The target is an MBL fold metallo-hydrolase from Corynebacterium, possibly a single domain of it: MHNRRFNPVLVTSPVRTRSDLFGALANVLYPAERRAPTNLDGLADLLRETRVRRVIVSHWELNDDDSRQLSRVFKDVGVELVR

The starting binder is a nanobody, numbered sequentially along its chain: QVQLVESGGGLVQAGDSLRLSCAASGRTSGTHAMAWFRQAPGKEREFVAAIIFIDRSTYYADSVRGRFTISKDNAKNTVNLRMNSLKSEDTAIYYCAAILEGVLSLLDRPEYYNYWGQGTQVTVSS

The predicted pose of the binder on its target:
């Protein structure tokens, strides 16, 4: 896996569900054979082990509850989320 | 189709400044990021700087940080690279590149850029 200091992950496709975000991140940061996370704990694990510093989402279309929960995970693991 | 056209290259002395411009034309409405790469003779193409359009954040290779500034013209899909304190090591062909669509992640990897300009030569003599 890549350690991307000052090299953000840019998600250009719309994020409408939590699975959209998880899939986009795994597609970029995990090897092809590794499954995407399916829950918030799995997302936290992905963010910790890949050491991504910043994620930029160009089209954030999640509901308020999911947005709040996801933002907390990013904050807790110390990864910047730009949406 | 998008076309990228670089301008502003030339021959300068060490310590001088230059400003490169990259104009994007065609179907540009989906542009998410633009970047400069450079290639010196006998070397691989290397990342120089990138700007992300959505938040205007900028990213630089360590070798140019503090000397080069990438910026975007607010009214256009035109990106500039102001190069200050030029060194002989900056001699290269400078290429403009753009990311338009898809799930893309890594600004310093040329394989993630959909479109490329023809390049403009920058030569820095001592």
């Amino acid at each position: 896996m890549h350690n991307r200091r000052f090299n953000p992950v840019l998600v250009t496709s719309p994020v409408r569900t939590r699975s959209d975000l998880f899939g986009a991140l795994a597609n970029v940061l995990y090897p092809a054979e590794r499954r995407a996370p399916t829950n918030l704990d799995g997302l936290a694990d992905l963010l910790r082990e890949t050491r991504v510093r910043r994620v930029i989402v160009s089209h954030w279309e999640l509901n308020d509850d999911d947005s709040r929960q996801l933002s907390r995970v990013f904050k807790d693991v110390g990864v910047e989320l730009v949406r | 189709q998008v076309q990228l056209v670089e301008s502003g290259g030339g021959l300068v002395q060490a310590g001088d400044s230059l400003r490169l411009s990259c104009a994007a034309s065609g179907r540009t409405s989906g542009t998410h990021a633009m970047a400069w790469f450079r290639q010196a003779p006998g070397k691989e193409r290397e990342f120089v700087a990138a700007i992300i359009f959505i938040d205007r954040s900028t990213y630089y290779a360590d070798s140019v940080r503090g000397r080069f500034t990438i910026s975007k013209d607010n009214a256009k899909n035109t990106v500039n690279l102001r190069m200050n304190s030029l060194k002989s090591e900056d001699t290269a062909i400078y290429y403009c590149a753009a990311i338009l669509e898809g799930v893309l992640s890594l600004l310093d990897r040329p394989e993630y850029y959909n479109y490329w300009g023809q390049g403009t030569q920058v030569t820095v003599s001592s």

All structures and binding effects here are computed, with a model scoring each interface, and none is measured.

With serine in place of Asp55 in the binder's CDR2, the modelled interaction gets weaker. Asp55 forms a salt bridge with target Arg54, which a short, neutral serine cannot reproduce. The variant has no reliable pose, so its contacts are unknown.

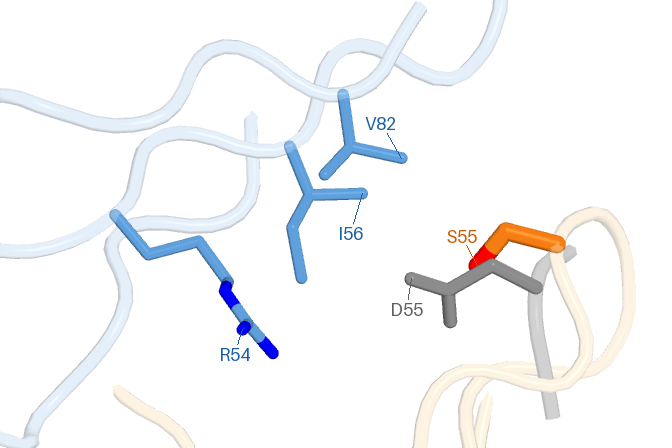
Serine in place of Asp55 near target Arg54, Ile56 and Val82, with the old side chain gray, the new one orange and target residues blue. In every panel, a dashed line is a polar contact in that particular model; only those that persist from model to model count as bonds in the text.

Tyrosine in place of Asp55 is also expected to give a weaker binder, again without a dependable pose. A small and a large neutral residue both fall short, which suggests that the charge facing target Arg54 matters. Asp55 stays.

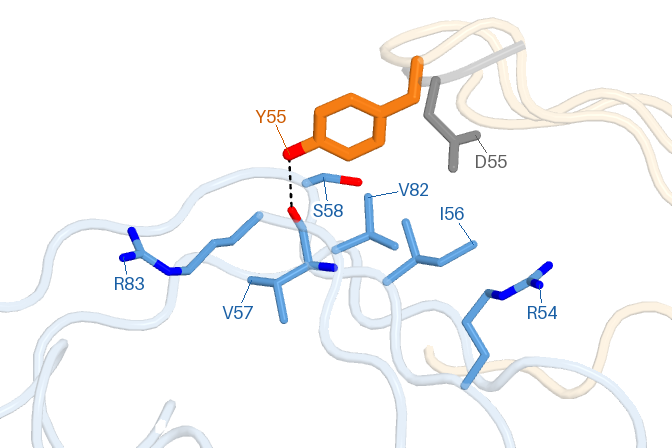
Tyrosine in place of Asp55, with target Arg54, Ile56 and Val82.

With isoleucine in place of Leu104 in CDR3, the modelled interaction gets stronger. Leucine only grazes target Leu10, Val11 and Thr12, whereas isoleucine packs against Val11 on a strand and Ala24 and Val28 on a helix. Binder Val103 also gains a backbone-to-backbone hydrogen bond with target Thr12. Branching nearer the backbone may help seat the loop on this hydrophobic patch. The swap is carried forward.

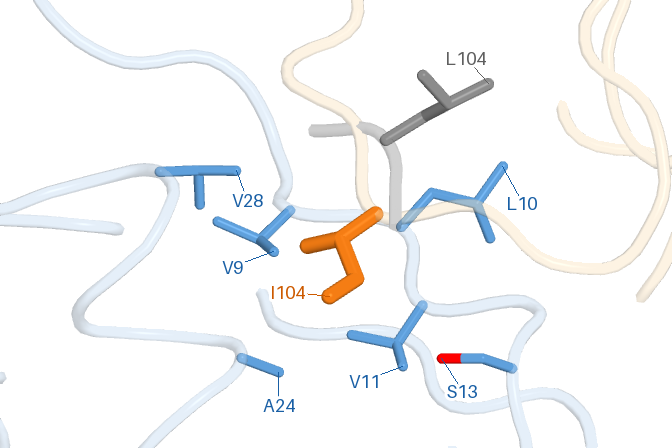
Isoleucine in place of Leu104, with target Val11, Ala24 and Val28.

Proline in place of Ser105 yields a variant expected to be a much stronger binder. Serine's backbone hydrogen-bonds to that of target Leu10, while proline rests against Val28. The loop rearranges: binder Val103 takes over the Val11, Ala24 and Val28 patch, and Ile104 now pairs with the Leu10 backbone. Val103 loses its hydrogen bonds to target Thr12, and binder Glu101 loses one to His59. Hydrophobic burial and a stiffer loop plausibly outweigh these losses, and Pro105 is kept.

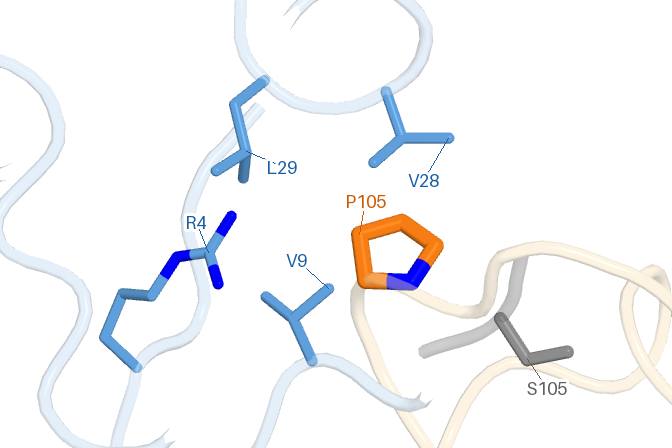
Proline in place of Ser105 near target Val9, Val28 and Leu29, with the old binder laid onto the new pose.

A variant with methionine in place of both Val103 and Ile104 is far inferior by the score, and its placement is uncertain. The original pair supplies the packing on target Val11, Ala24 and Val28 and the backbone bond to Leu10. Long, flexible side chains may hold this arrangement poorly, though the two swaps cannot be judged separately.

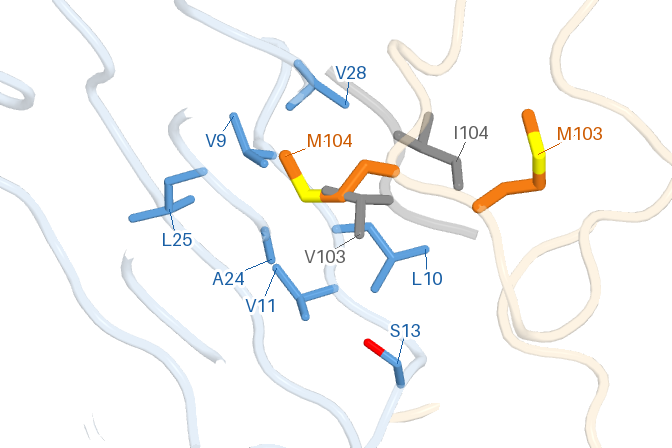
Methionine in place of Val103 and Ile104 near target Leu10, Val11, Ala24 and Val28, laid onto the earlier design's pose.

Leucine in place of Ile104, restoring the starting residue, makes the modelled interaction much weaker. No trustworthy pose emerges. Ile104 bonds to target Leu10 through its backbone, so the effect may be conformational: beta-branched residues favor the extended shape that strand pairing needs.

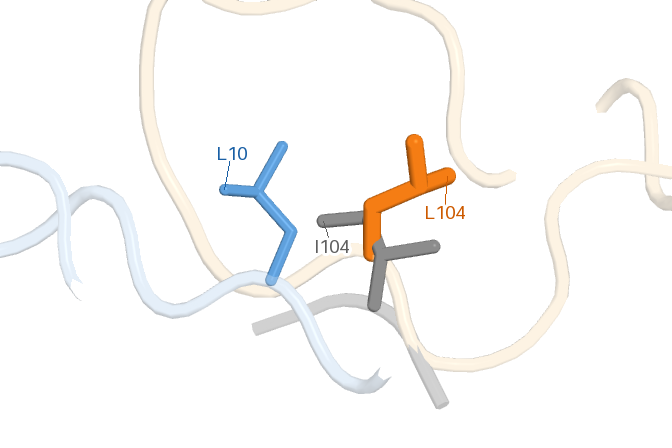
Leucine in place of Ile104, with target Leu10.

With methionine in place of Tyr59 in CDR2 and threonine in place of Leu107 in CDR3, the variant is expected to be a far weaker binder. In the best design so far, both residues lie against target Pro8, and Tyr59 also contacts Phe6 and hydrogen-bonds to Arg54. Thinning the cover over Pro8 from two sides could explain the loss, but the pose is unresolved and neither swap is isolated.

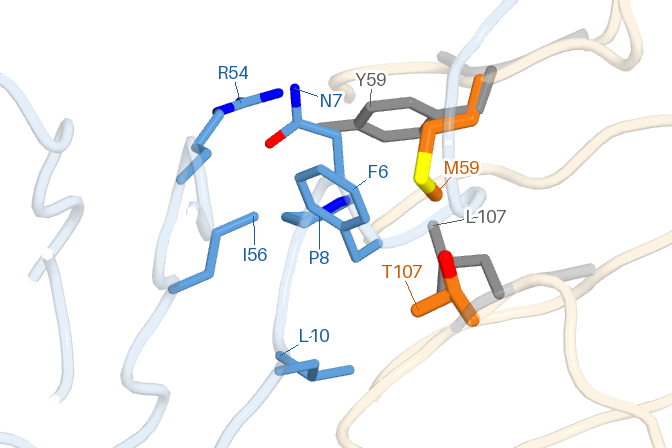
Methionine in place of Tyr59 and threonine in place of Leu107, with target Phe6, Pro8 and Arg54.

Tyrosine in place of His32 in CDR1, together with asparagine in place of Leu106 in CDR3, is superior by the score. Histidine contacts only target Thr12, whereas the longer tyrosine also reaches Ser58 and His59 and hydrogen-bonds to the latter. Binder position 106 changes little, from brushing target Arg4 and Asn7 to brushing Asn7 alone. The contacts point toward the tyrosine, although its share is untested. Both swaps are carried forward.

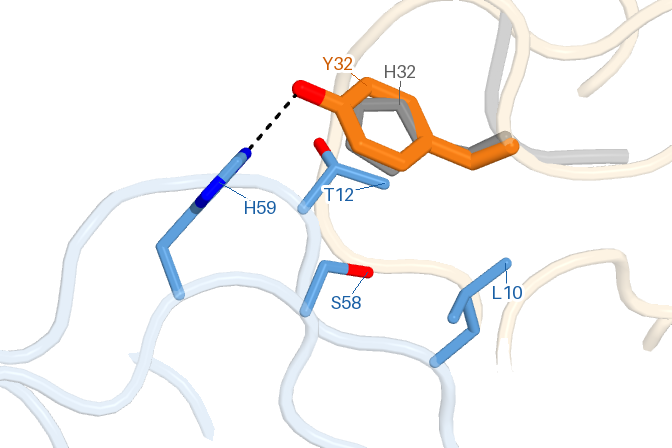
Tyrosine in place of His32, with target Thr12, Ser58 and His59.

The modelled interaction gets much weaker with alanine in place of Pro105 and isoleucine in place of Asn106. Alanine lacks the ring that restrains the loop and meets target Val28, and isoleucine puts a nonpolar group where the binder approaches polar Asn7. Either could be costly, and the model offers no firm pose to distinguish them.

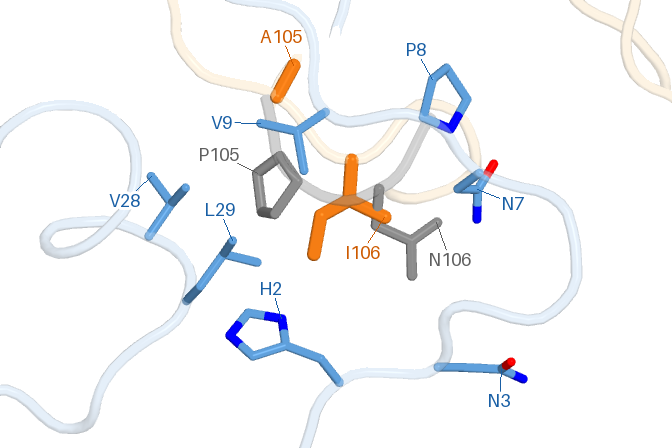
Alanine in place of Pro105 and isoleucine in place of Asn106 near target Asn7 and Val28, laid onto the earlier design's pose.

Proline in place of Leu107, combined with asparagine in place of Asp108, is far inferior by the score. The proline keeps leucine's contact with target Pro8 and adds Asn7, the asparagine turns a marginal contact with Asn7 into a hydrogen bond, and binder Ile104 gains packing on target Leu10. These added contacts do not explain the decline.

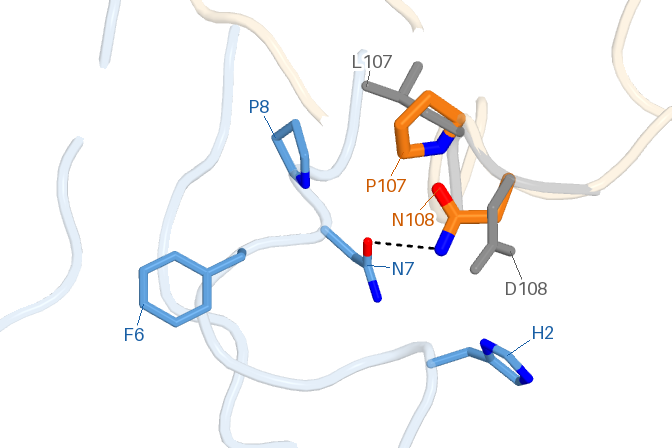
Proline in place of Leu107 and asparagine in place of Asp108, with target Asn7 and Pro8.

On its own, proline in place of Leu107 is likewise expected to give a much weaker binder, this time without a settled pose. It could therefore account for the previous result. Proline may distort the backbone here, or cover target Pro8 less well than leucine does.

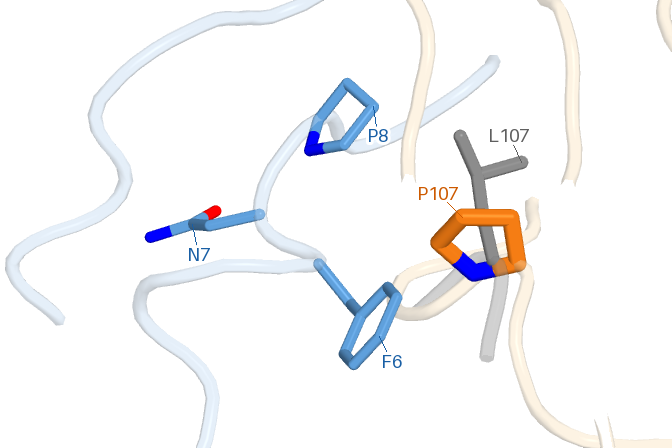
Proline in place of Leu107, with target Phe6, Asn7 and Pro8.

With leucine in place of Ile54 in CDR2 and glycine in place of Ile104, the modelled interaction gets far weaker. Ile54 rests on target Ser58, and Ile104 pairs with the Leu10 backbone. The new contacts cannot be established, but glycine's flexibility may loosen that pairing, consistent with the earlier sensitivity of position 104.

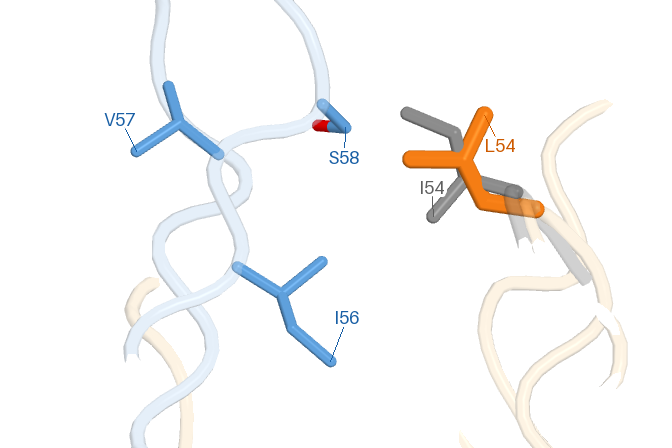
Leucine in place of Ile54, with target Ile56, Val57 and Ser58.

Leucine in place of Ile54, now with valine in place of Leu100 in CDR3, is expected to make a stronger binder. Leu54 trades the contact with target Ser58 for Ile56, Val82 and Arg83, a more hydrophobic setting, and binder Ile52 gains packing on target Leu10. Neither residue at position 100 touches the target consistently, though an indirect effect is possible. Both swaps are kept, and the result implicates the glycine in the previous variant.

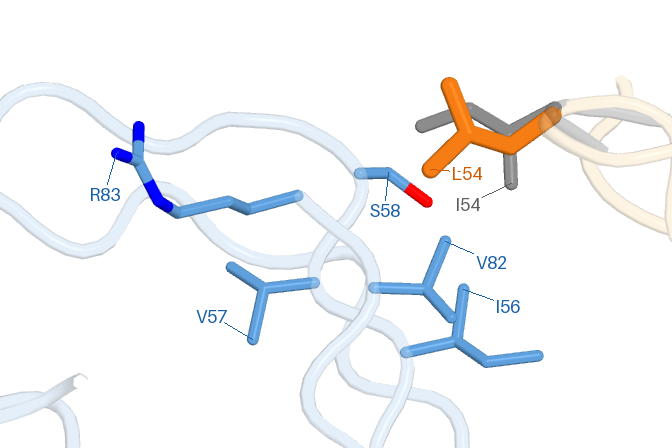
Leucine in place of Ile54, with target Ile56, Val82 and Arg83.

Tryptophan in place of Asp55 is far inferior by the score and leaves the pose undetermined. In the best design so far, the aspartate both pairs with target Arg54 and packs against Val82. A bulky neutral ring cannot supply the salt bridge and may also crowd the site.

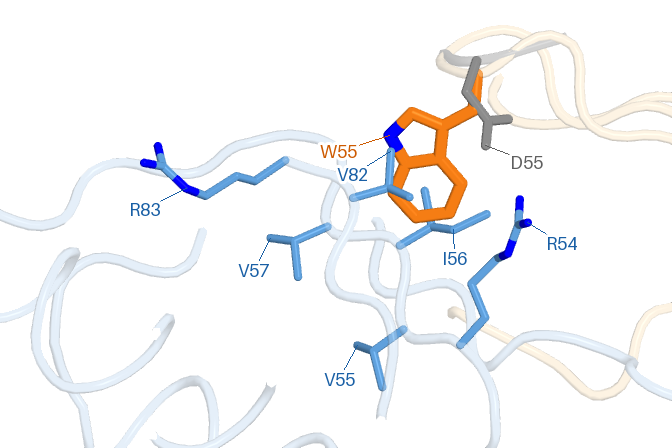
Tryptophan in place of Asp55 near target Arg54, Ile56 and Val82, laid onto the earlier design's pose.

With isoleucine in place of Val103, the modelled interaction is essentially unchanged. Both side chains sit against target Val11, Ala24 and Val28, so the patch appears to accept an extra carbon without rewarding it. Val103 stays.

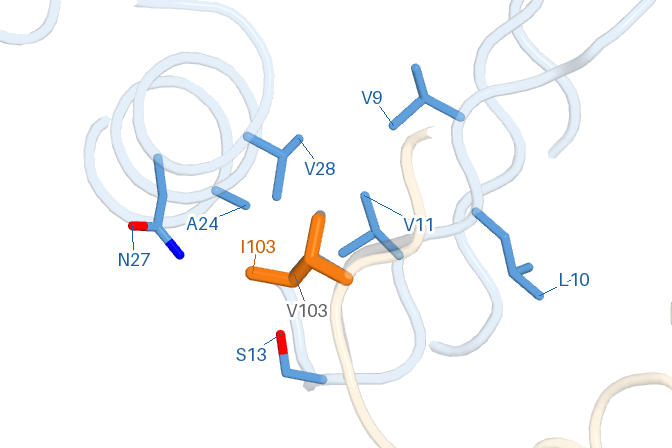
Isoleucine in place of Val103, with target Val11, Ala24 and Val28.

A variant with isoleucine in place of Tyr59 is about level by the score. Tyrosine at this stage covers target Phe6, Asn7 and Pro8, while isoleucine retains only Pro8. Binder Ile52 and Ile99 lose their packing on target Leu10, but binder Ser57 gains a hydrogen bond to Arg54, which may compensate. The ring seems dispensable, although Tyr59 is retained.

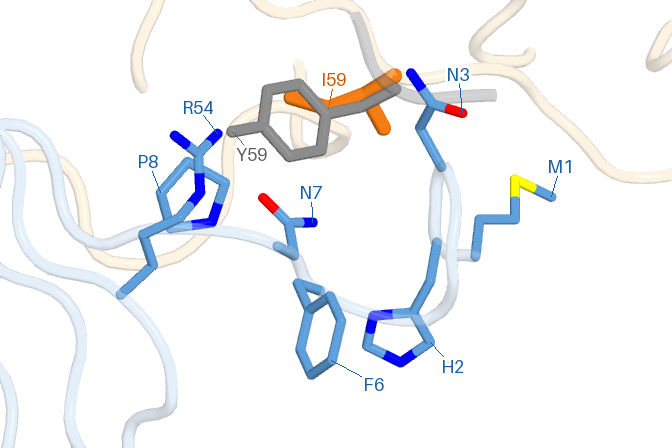
Isoleucine in place of Tyr59, with target Phe6, Asn7, Pro8 and Arg54.

With leucine in place of Asp55 and serine in place of Asn106, the modelled interaction gets much weaker. Serine preserves the hydrogen bond that Asn106 now makes to target Asn7. Leucine keeps the Val82 contact but loses the salt bridge to Arg54, and packing also disappears between binder Ile52 and Ile99 and target Leu10, and between binder Leu54 and target Ile56. Given the other swaps at position 55, the missing charge is the likelier cause.

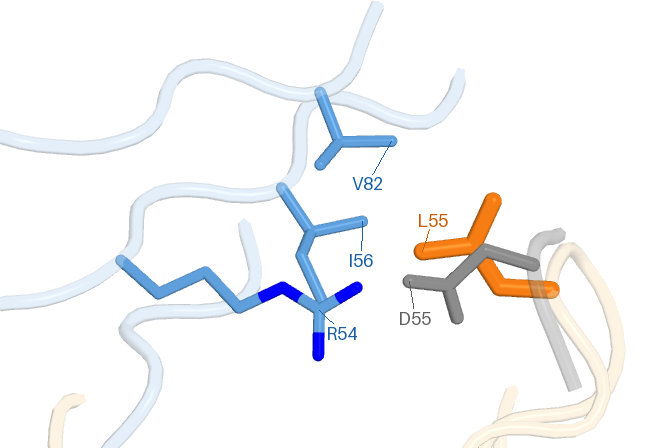
Leucine in place of Asp55, with target Arg54, Ile56 and Val82.

The best design overall carries Tyr32, Leu54, Val100, Ile104, Pro105 and Asn106. It has a confidently modelled interface and is expected to be a far stronger binder than the starting nanobody: QVQLVESGGGLVQAGDSLRLSCAASGRTSGTYAMAWFRQAPGKEREFVAAIIFLDRSTYYADSVRGRFTISKDNAKNTVNLRMNSLKSEDTAIYYCAAIVEGVIPNLDRPEYYNYWGQGTQVTVSS

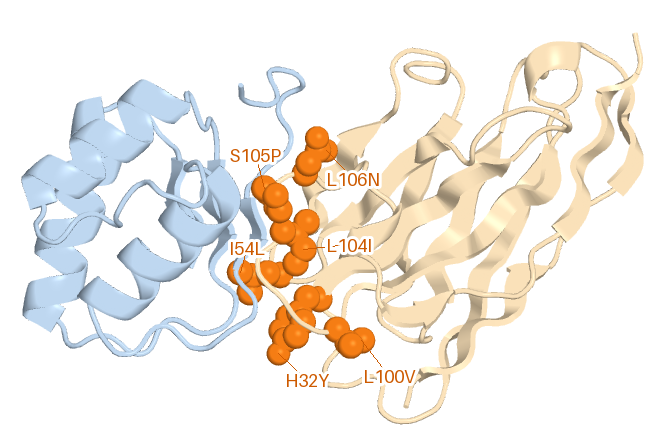
The whole final complex, with the target pale blue, the binder pale orange and side chains that differ from the start as orange spheres.

For this target, the predictions favor a CDR3 that pairs with the backbone of Leu10 and Thr12, through binder Ile104 and Gly102, while covering the hydrophobic patch of Val11, Ala24 and Val28. This calls for valine or isoleucine at binder position 103, isoleucine at 104 and proline at 105. A small polar residue at 106 can bond to target Asn7, and Leu107 covers target Pro8 together with tyrosine or isoleucine at 59.

Outside CDR3, they favor the negative charge of binder Asp55 opposite target Arg54. Binder Leu54 against target Ile56 and Val82, and binder Tyr32 reaching target His59, also appear helpful, though each was introduced alongside another swap. The changes to avoid are neutral residues at binder position 55, proline at 107, leucine at 104 and probably other flexible replacements within positions 103 to 105.